# Substitutions in an antibody Fv against CbpM

The target was the chaperone modulatory protein CbpM of Escherichia coli O1:K1 / APEC.

Target sequence: MANVTVTFTITEFCLHTGISEEELNEIVGLGVVEPSEIQETTWVFDDHAAIVVQRAVRLRHELALDWPGIAVALTLMDDIAHLKQENRLLRQRLSRFVAHP

Starting Fv, numbered sequentially along each chain: VH: EVQLVQSGAEVKKPGESLKISCKGSGYSFSMFGVGWVRQMPGKGLEWMGMIDLSKSEIRYSPSFQGQVTISADKSITTAYLQWSSLKASDTAMYYCARLRQQNMIQWLDPWGQGTLVTVSS VL: DIVMTQTPLSSPVTLGQPASISCRSSQSLGGFLALRQVSWLQQRPGQPPRLLIYKLSRRASGVPDRFSGSGAGTDFTLKISRVEAEDVGVYYCMQFLQGLATFGGGTKVEIK

This is the structural model for those sequences.
Amino acid sequence: MANVTVTFTITEFCLHTGISEEELNEIVGLGVVEPSEIQETTWVFDDHAAIVVQRAVRLRHELALDWPGIAVALTLMDDIAHLKQENRLLRQRLSRFVAHP
Amino acid sequence: EVQLVQSGAEVKKPGESLKISCKGSGYSFSMFGVGWVRQMPGKGLEWMGMIDLSKSEIRYSPSFQGQVTISADKSITTAYLQWSSLKASDTAMYYCARLRQQNMIQWLDPWGQGTLVTVSS
Amino acid sequence: DIVMTQTPLSSPVTLGQPASISCRSSQSLGGFLALRQVSWLQQRPGQPPRLLIYKLSRRASGVPDRFSGSGAGTDFTLKISRVEAEDVGVYYCMQFLQGLATFGGGTKVEIK
């Protein structure tokens, strides 16, 4: 199914997410968010990037951390999600050996 | 498809200058970095340095500081490695690789096909 | 400066048998994120390096699940559960820290 992807320039993205261009440069440089791969020479962001940044902004406000601290938190959350998925898969494999009336 | 395509093999004499290129495609070139790696014949991988295009920063390995120049042209999505005066000991394969970063964690992917530089009299 | 030391230098393996490659850093990688900075590369004969494992244990796209990475402290391991003919080549650990990548010396995997 062809879907129309909403894209944002830097200025539009900052307005949409409520961050400054300086903040955007910092969080792109940290790898918190990535531009769309559609453009090779300019930064263009999609809806997914907006969701990522809006979540990151909320987390920064709640934790009162700087952006490097938020990057660390996001890495940990990603690790937790990965470990939870691995644990779930291992439990599914083990369930074949548990007596199941 | 994300690709790095390097310029072709070079045969040079000691003292000549050289500039080799690494063209990125299929991704937002200015978002990432480009690293350069030397592999001397029959040897392992050596880090030469990188350009971080998102921050416009260049960092050299101490062993290569002052020996080469790393640069890029964002408008044509191309990174460069250059020597002002080649030595026979510069004979090696040179790779570029995209420096990716996610939440402060960094790795190299993809790698270019390599540029063989042969420096002999 | 961090030095990454790989062992063995050469690993001849019978087809279908496991291989294990070790990498040790000269310093504790320290900080909370440091272990996630470890990657493993494969270089098949005559080819450029290829990313196998990033973030210590995550397989790159297209890498078969017979490859796994692990580590703790200063010691890191790449395992190949069943070596296939296409796995012949040299394997490198690497770490990226503050704009510097450090490579291990490489381990040649070959079929006996």

All structures and binding effects described here were computed, not measured.

Round 1. Heavy-chain Q101->L and N103->F, both in CDR-H3, ranked far worse than the starting design, which remained the incumbent. Q101 had hydrogen-bonded to the backbone of target G29 and L30. N103 had made backbone hydrogen bonds with target L30, G31 and T75 while resting against A71 and L74. The variant could not be placed reliably, so its contacts offered no explanation.

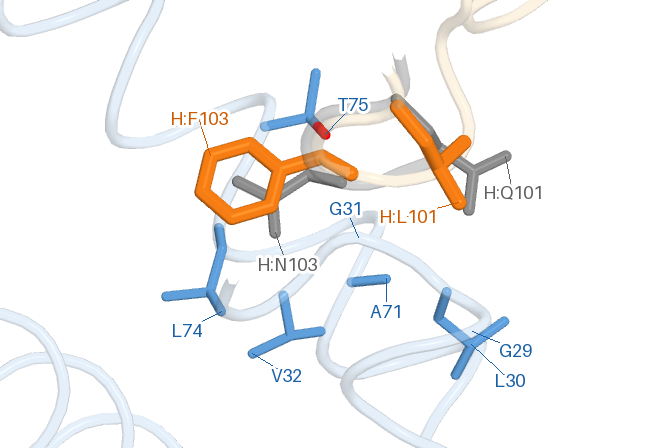
Heavy-chain Q101->L and N103->F are shown near target G29, L30, A71 and L74, with old side chains gray, new ones orange and target residues blue. These views use one predicted model apiece and draw its polar contacts as dashes; the discussion ignores those that don't recur across predictions.

Round 2. Heavy-chain N103->Y alone gave a large predicted loss. Again no dependable binding geometry emerged. The space beside target A71 and L74 may have been too tight for an aromatic ring while the loop kept its backbone hydrogen bonds.

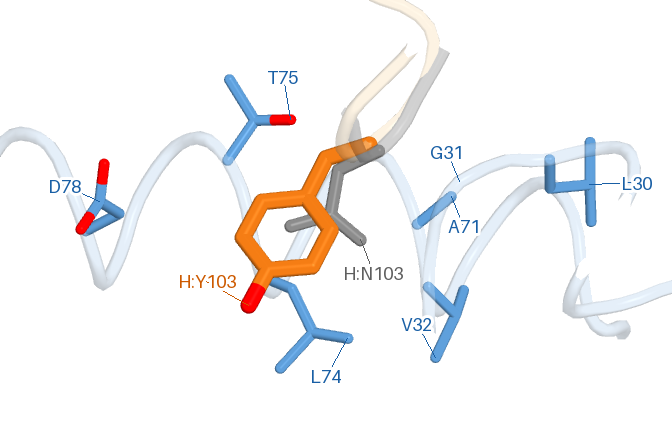
Heavy-chain N103->Y is shown with target L30, G31, A71, L74 and T75.

Round 3. With heavy-chain Q101->N, the ranking was essentially unchanged, and the incumbent stayed. The shorter amide kept the hydrogen bond to the target G29 backbone but no longer reached L30, suggesting that those L30 contacts were dispensable.

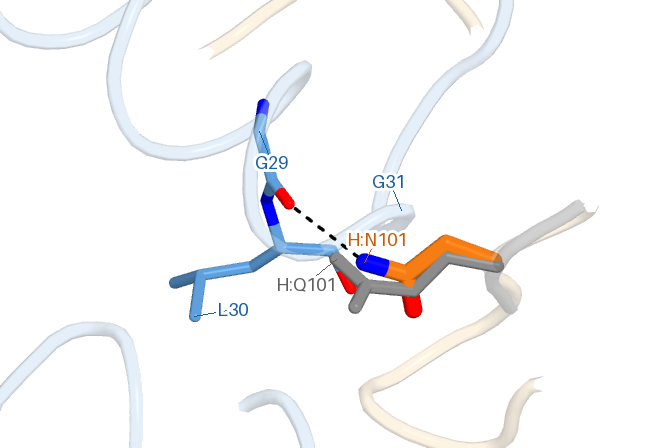
Heavy-chain Q101->N appears beside target G29, L30 and G31.

Round 4. The predicted effect of heavy-chain S28->V, in CDR-H1, was neutral, and it was not kept. Serine had only grazed the target loop around P35, whereas valine packed against that proline. Heavy-chain M31 and F32 lost their packing on target V28 and E34, respectively, perhaps offsetting the new contact.

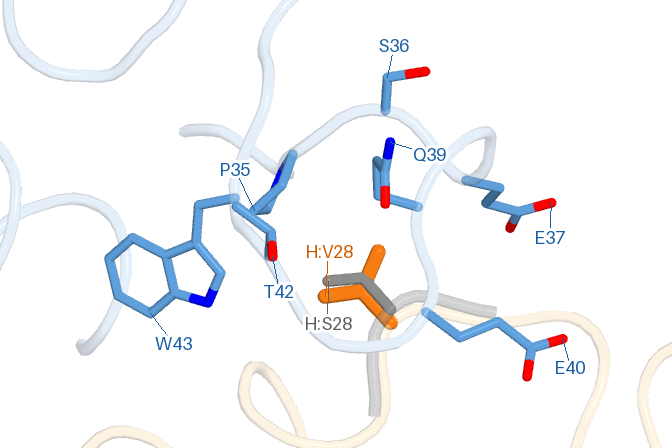
Heavy-chain S28->V is drawn with target P35, S36, E40 and W43.

Round 5. Heavy-chain Q101->P, paired with light-chain A34->G in CDR-L1, ranked far worse. A34 had made no lasting target contact, and the variant's placement was uncertain. Proline removes the amide and constrains the backbone, while glycine loosens it, so either could have disturbed a binding loop.

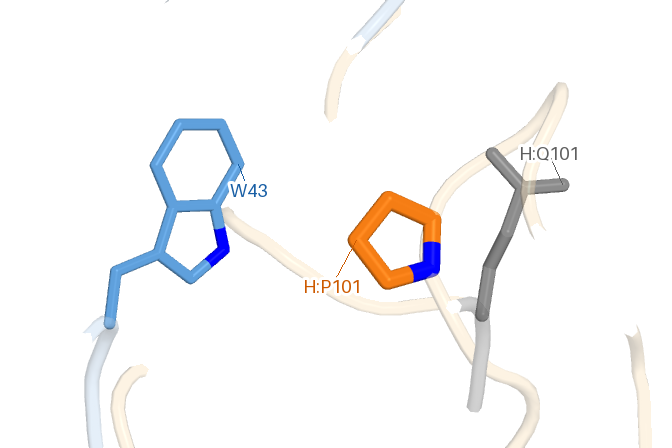
Heavy-chain Q101->P is shown with target W43, the old binder overlaid on the new pose.

Round 6. Combining heavy-chain F32->R in CDR-H1 with light-chain R58->N in CDR-L2 produced a predicted loss. The new arginine kept phenylalanine's packing on target E34 and added a salt bridge. The asparagine, however, gave up salt bridges to target D78 and D79 and packing on H82, and light-chain K55 lost its bridge to D78. Reduced charge pairing along this acidic helix plausibly outweighed the new bridge.

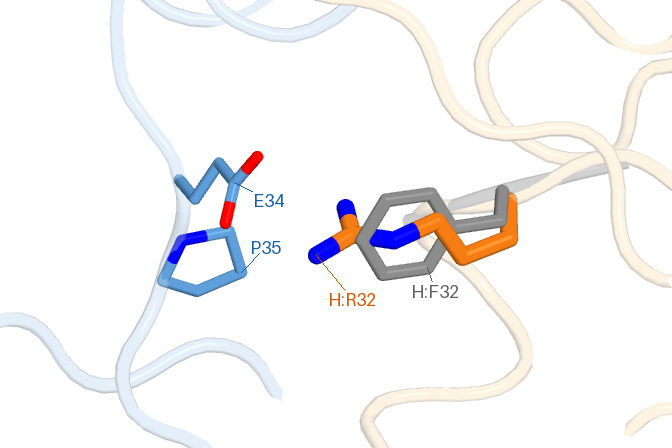
Heavy-chain F32->R appears with target E34 and P35.

Round 7. Heavy-chain S54->F in CDR-H2 and light-chain F96->L in CDR-L3 together ranked worse. Where serine had scarcely reached target G29, phenylalanine covered N25, V28, G29 and W43. Light-chain position 96 made no stable target contact with either side chain, but may have supported the loops. Elsewhere, CDR-H1 gained backbone hydrogen bonds while heavy-chain N103 lost its bond to target T75, leaving the cause unclear.

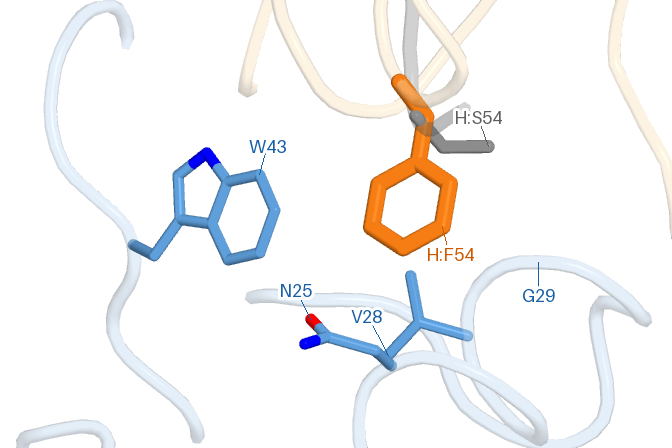
Heavy-chain S54->F is shown against target N25, V28, G29 and W43.

Round 8. Heavy-chain S54->F, now with light-chain R36->H in CDR-L1, ranked better, and this variant became the incumbent. The phenyl ring packed on target V28, G29 and W43, a largely nonpolar patch that serine had left open. Histidine exchanged arginine's salt bridge with target D79 for a hydrogen bond. Burial of the patch may have helped, but neither substitution was tested alone, and the contrast with round 7 showed that the light-chain background mattered.

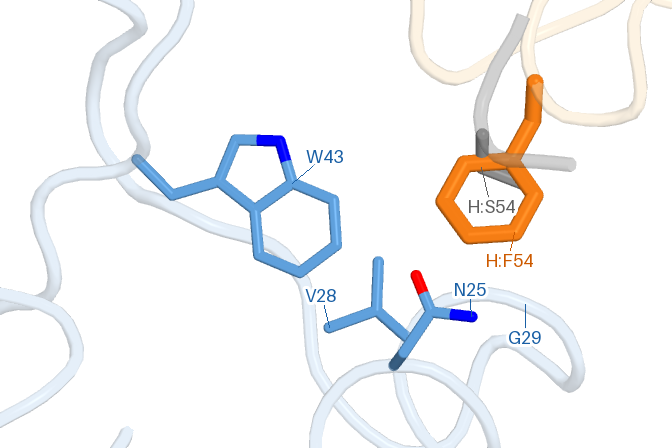
Heavy-chain S54->F is drawn among target N25, V28, G29 and W43.

Round 9. For heavy-chain Q102->H in CDR-H3 with light-chain H36->N, the predicted effect was strongly negative. Position 102 only brushed the target before and after, and asparagine preserved the hydrogen bond to target D79. Nearby packing shifted and light-chain R58 lost a hydrogen bond to the target D78 backbone, but these changes did not explain so large a loss.

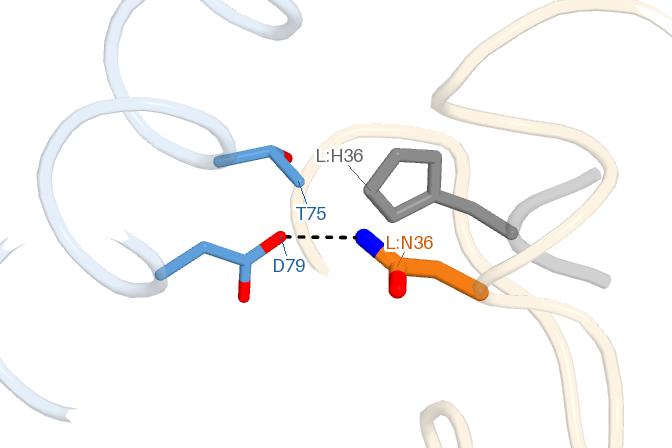
Light-chain H36->N appears beside target T75 and D79.

Round 10. Heavy-chain Q101->I probably ranked worse and was not kept. Isoleucine lay against target L30 and G31, but its hydrocarbon side chain could not replace glutamine's hydrogen bonds to the G29 and L30 backbone. Together with round 3, this suggested some value in the G29 bond.

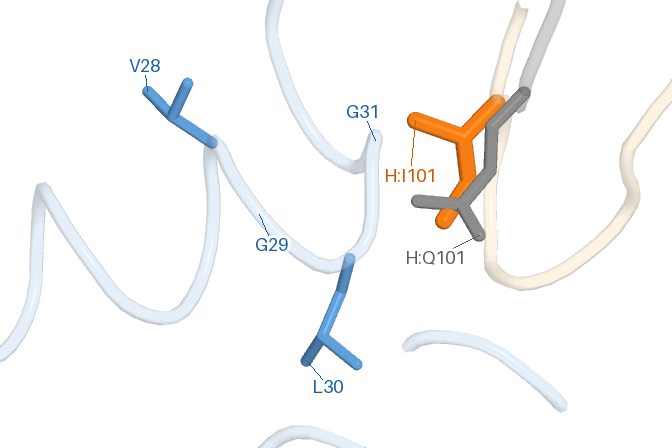
Heavy-chain Q101->I is shown with target G29, L30 and G31.

Round 11. Heavy-chain Q101->P with light-chain L35->S, in CDR-L1, brought a large predicted loss. Proline kept none of glutamine's contacts, position 35 remained without a persistent target partner, and the Fv adopted a different pose. Both proline variants were consistent with a distorted CDR-H3, although each carried a second substitution.

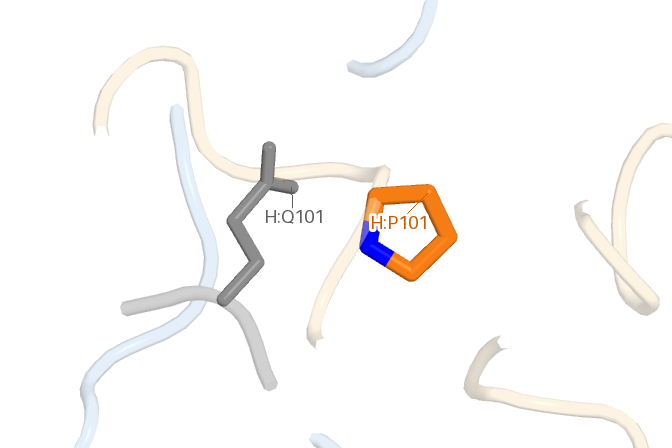
Heavy-chain Q101->P is shown with the old binder overlaid on the new pose and no target residue near enough to draw.

Round 12. The heavy-chain pair F54->N and Q101->H ranked far below the incumbent. Asparagine only skimmed the target V28, G29 and W43 patch that phenylalanine had covered, and histidine did not reproduce the hydrogen bonds to target G29 and L30. Two sets of contacts faded at once, so their costs could not be separated.

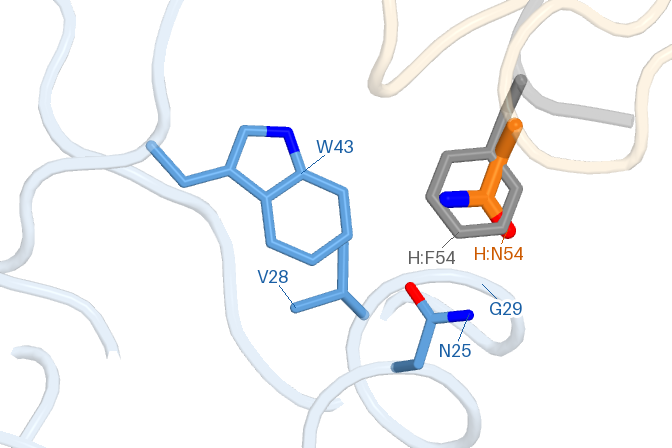
Heavy-chain F54->N appears with target N25, V28, G29 and W43.

Round 13. Light-chain H36->K had a predicted effect that was probably negative. Lysine turned the hydrogen bond to target D79 into a salt bridge, but heavy-chain N103 lost its bond to target T75, light-chain F32 its packing on V72, and light-chain R58 its bond to the D78 backbone. The added charge pair apparently did not compensate.

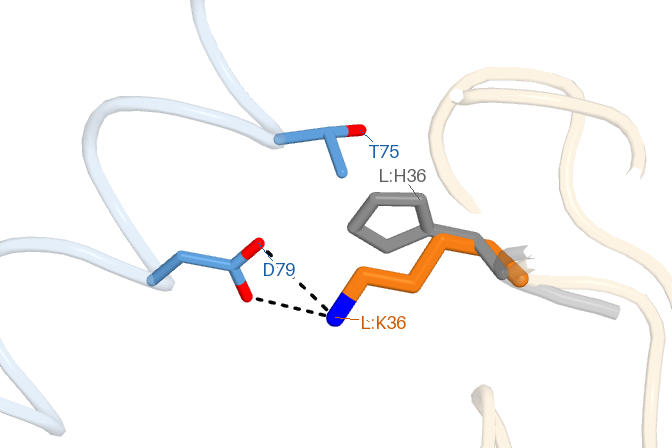
Light-chain H36->K is drawn with target T75 and D79.

Round 14. Heavy-chain F32->H and Q101->I yielded a predicted gain, and both passed into the incumbent. Histidine hydrogen-bonded to target E34, where phenylalanine had only packed. Isoleucine again rested on target L30 without glutamine's hydrogen bonds. Because Q101->I alone had probably ranked worse against the same incumbent, the gain pointed to F32->H, whose polar ring seemed a better partner for a carboxylate.

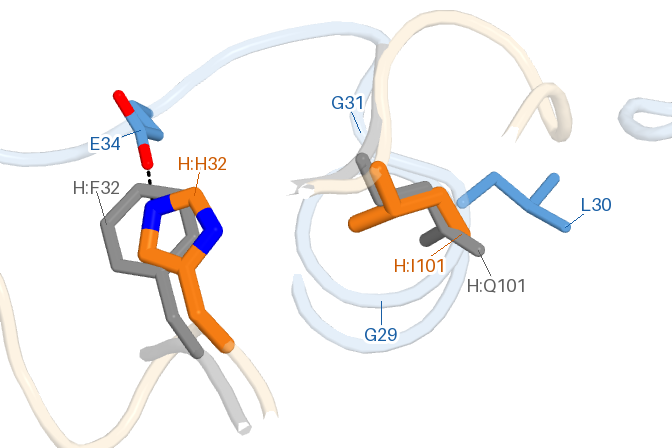
Heavy-chain F32->H and Q101->I are shown with target G29, L30, G31 and E34.

Round 15. Heavy-chain Y27->K in CDR-H1, together with F54->I, left the ranking about level and the incumbent in place. Tyrosine had lightly touched target E37, whereas lysine bonded to E40 through its backbone. Isoleucine kept the packing on target V28 and W43 but not on N25 and G29. Heavy-chain S28 gained backbone hydrogen bonds as H32 lost its bond to target E34, so gains and losses may have cancelled.

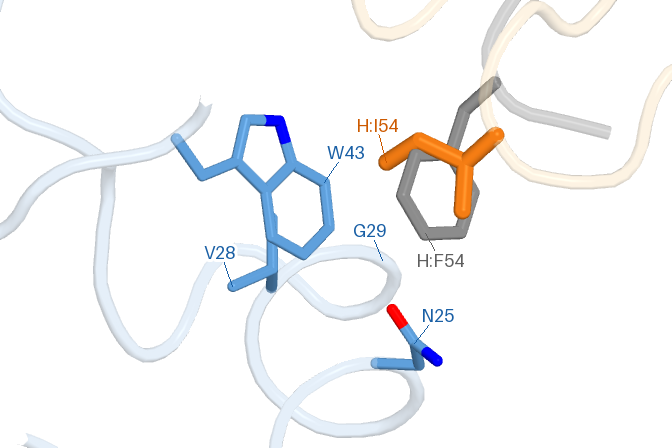
Heavy-chain F54->I appears against target N25, V28, G29 and W43.

Round 16. The predicted effect of heavy-chain M31->V, in CDR-H1, was positive, and it was kept. Valine retained methionine's packing on target V28, P35 and W43 and added E34. Heavy-chain S28 and S30 gained backbone hydrogen bonds to target E34 and E40, respectively. The shorter, branched side chain may have let the loop settle closer.

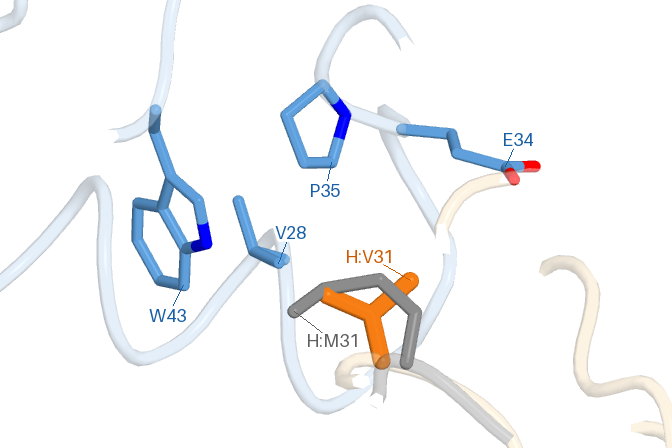
Heavy-chain M31->V is shown among target V28, E34, P35 and W43.

The round 16 variant was the best overall and ranked far better than the start, with a confidently predicted interface. It carried heavy-chain M31->V, F32->H, S54->F and Q101->I, and light-chain R36->H.

Final Fv: VH: EVQLVQSGAEVKKPGESLKISCKGSGYSFSVHGVGWVRQMPGKGLEWMGMIDLFKSEIRYSPSFQGQVTISADKSITTAYLQWSSLKASDTAMYYCARLRIQNMIQWLDPWGQGTLVTVSS VL: DIVMTQTPLSSPVTLGQPASISCRSSQSLGGFLALHQVSWLQQRPGQPPRLLIYKLSRRASGVPDRFSGSGAGTDFTLKISRVEAEDVGVYYCMQFLQGLATFGGGTKVEIK

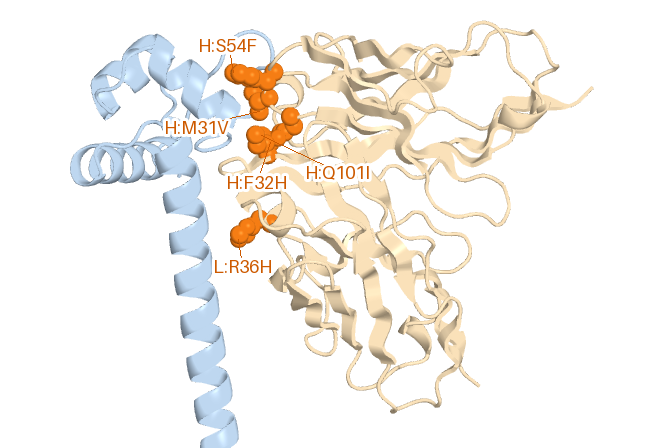
The final complex is shown with the target pale blue, the binder pale orange and the side chains that differ from the start as orange spheres.

For a binder to this face of CbpM, the predictions favored nonpolar cover over target V28 and W43, supplied by a compact valine at heavy-chain 31 and a large hydrophobic residue at heavy-chain 54. Beside target E34, they favored a hydrogen-bonding histidine at heavy-chain 32. In CDR-H3, heavy-chain N103 and M104 carried the backbone pairing around target L30 and the packing around A71, while position 101 accepted an amide or, alongside H32, isoleucine. Along the target helix, the preferred arrangement placed light-chain F32 against V72 and L76, the positive light-chain K55 and R58 opposite D78 and D79, and light-chain H36 within hydrogen-bonding reach of D79.

The predictions argued most directly against a bulky aromatic at heavy-chain 103, and tentatively against lysine at light-chain 36. On the evidence of paired substitutions only, they also discouraged proline at heavy-chain 101, a small polar residue at heavy-chain 54 and loss of the positive charge at light-chain 58.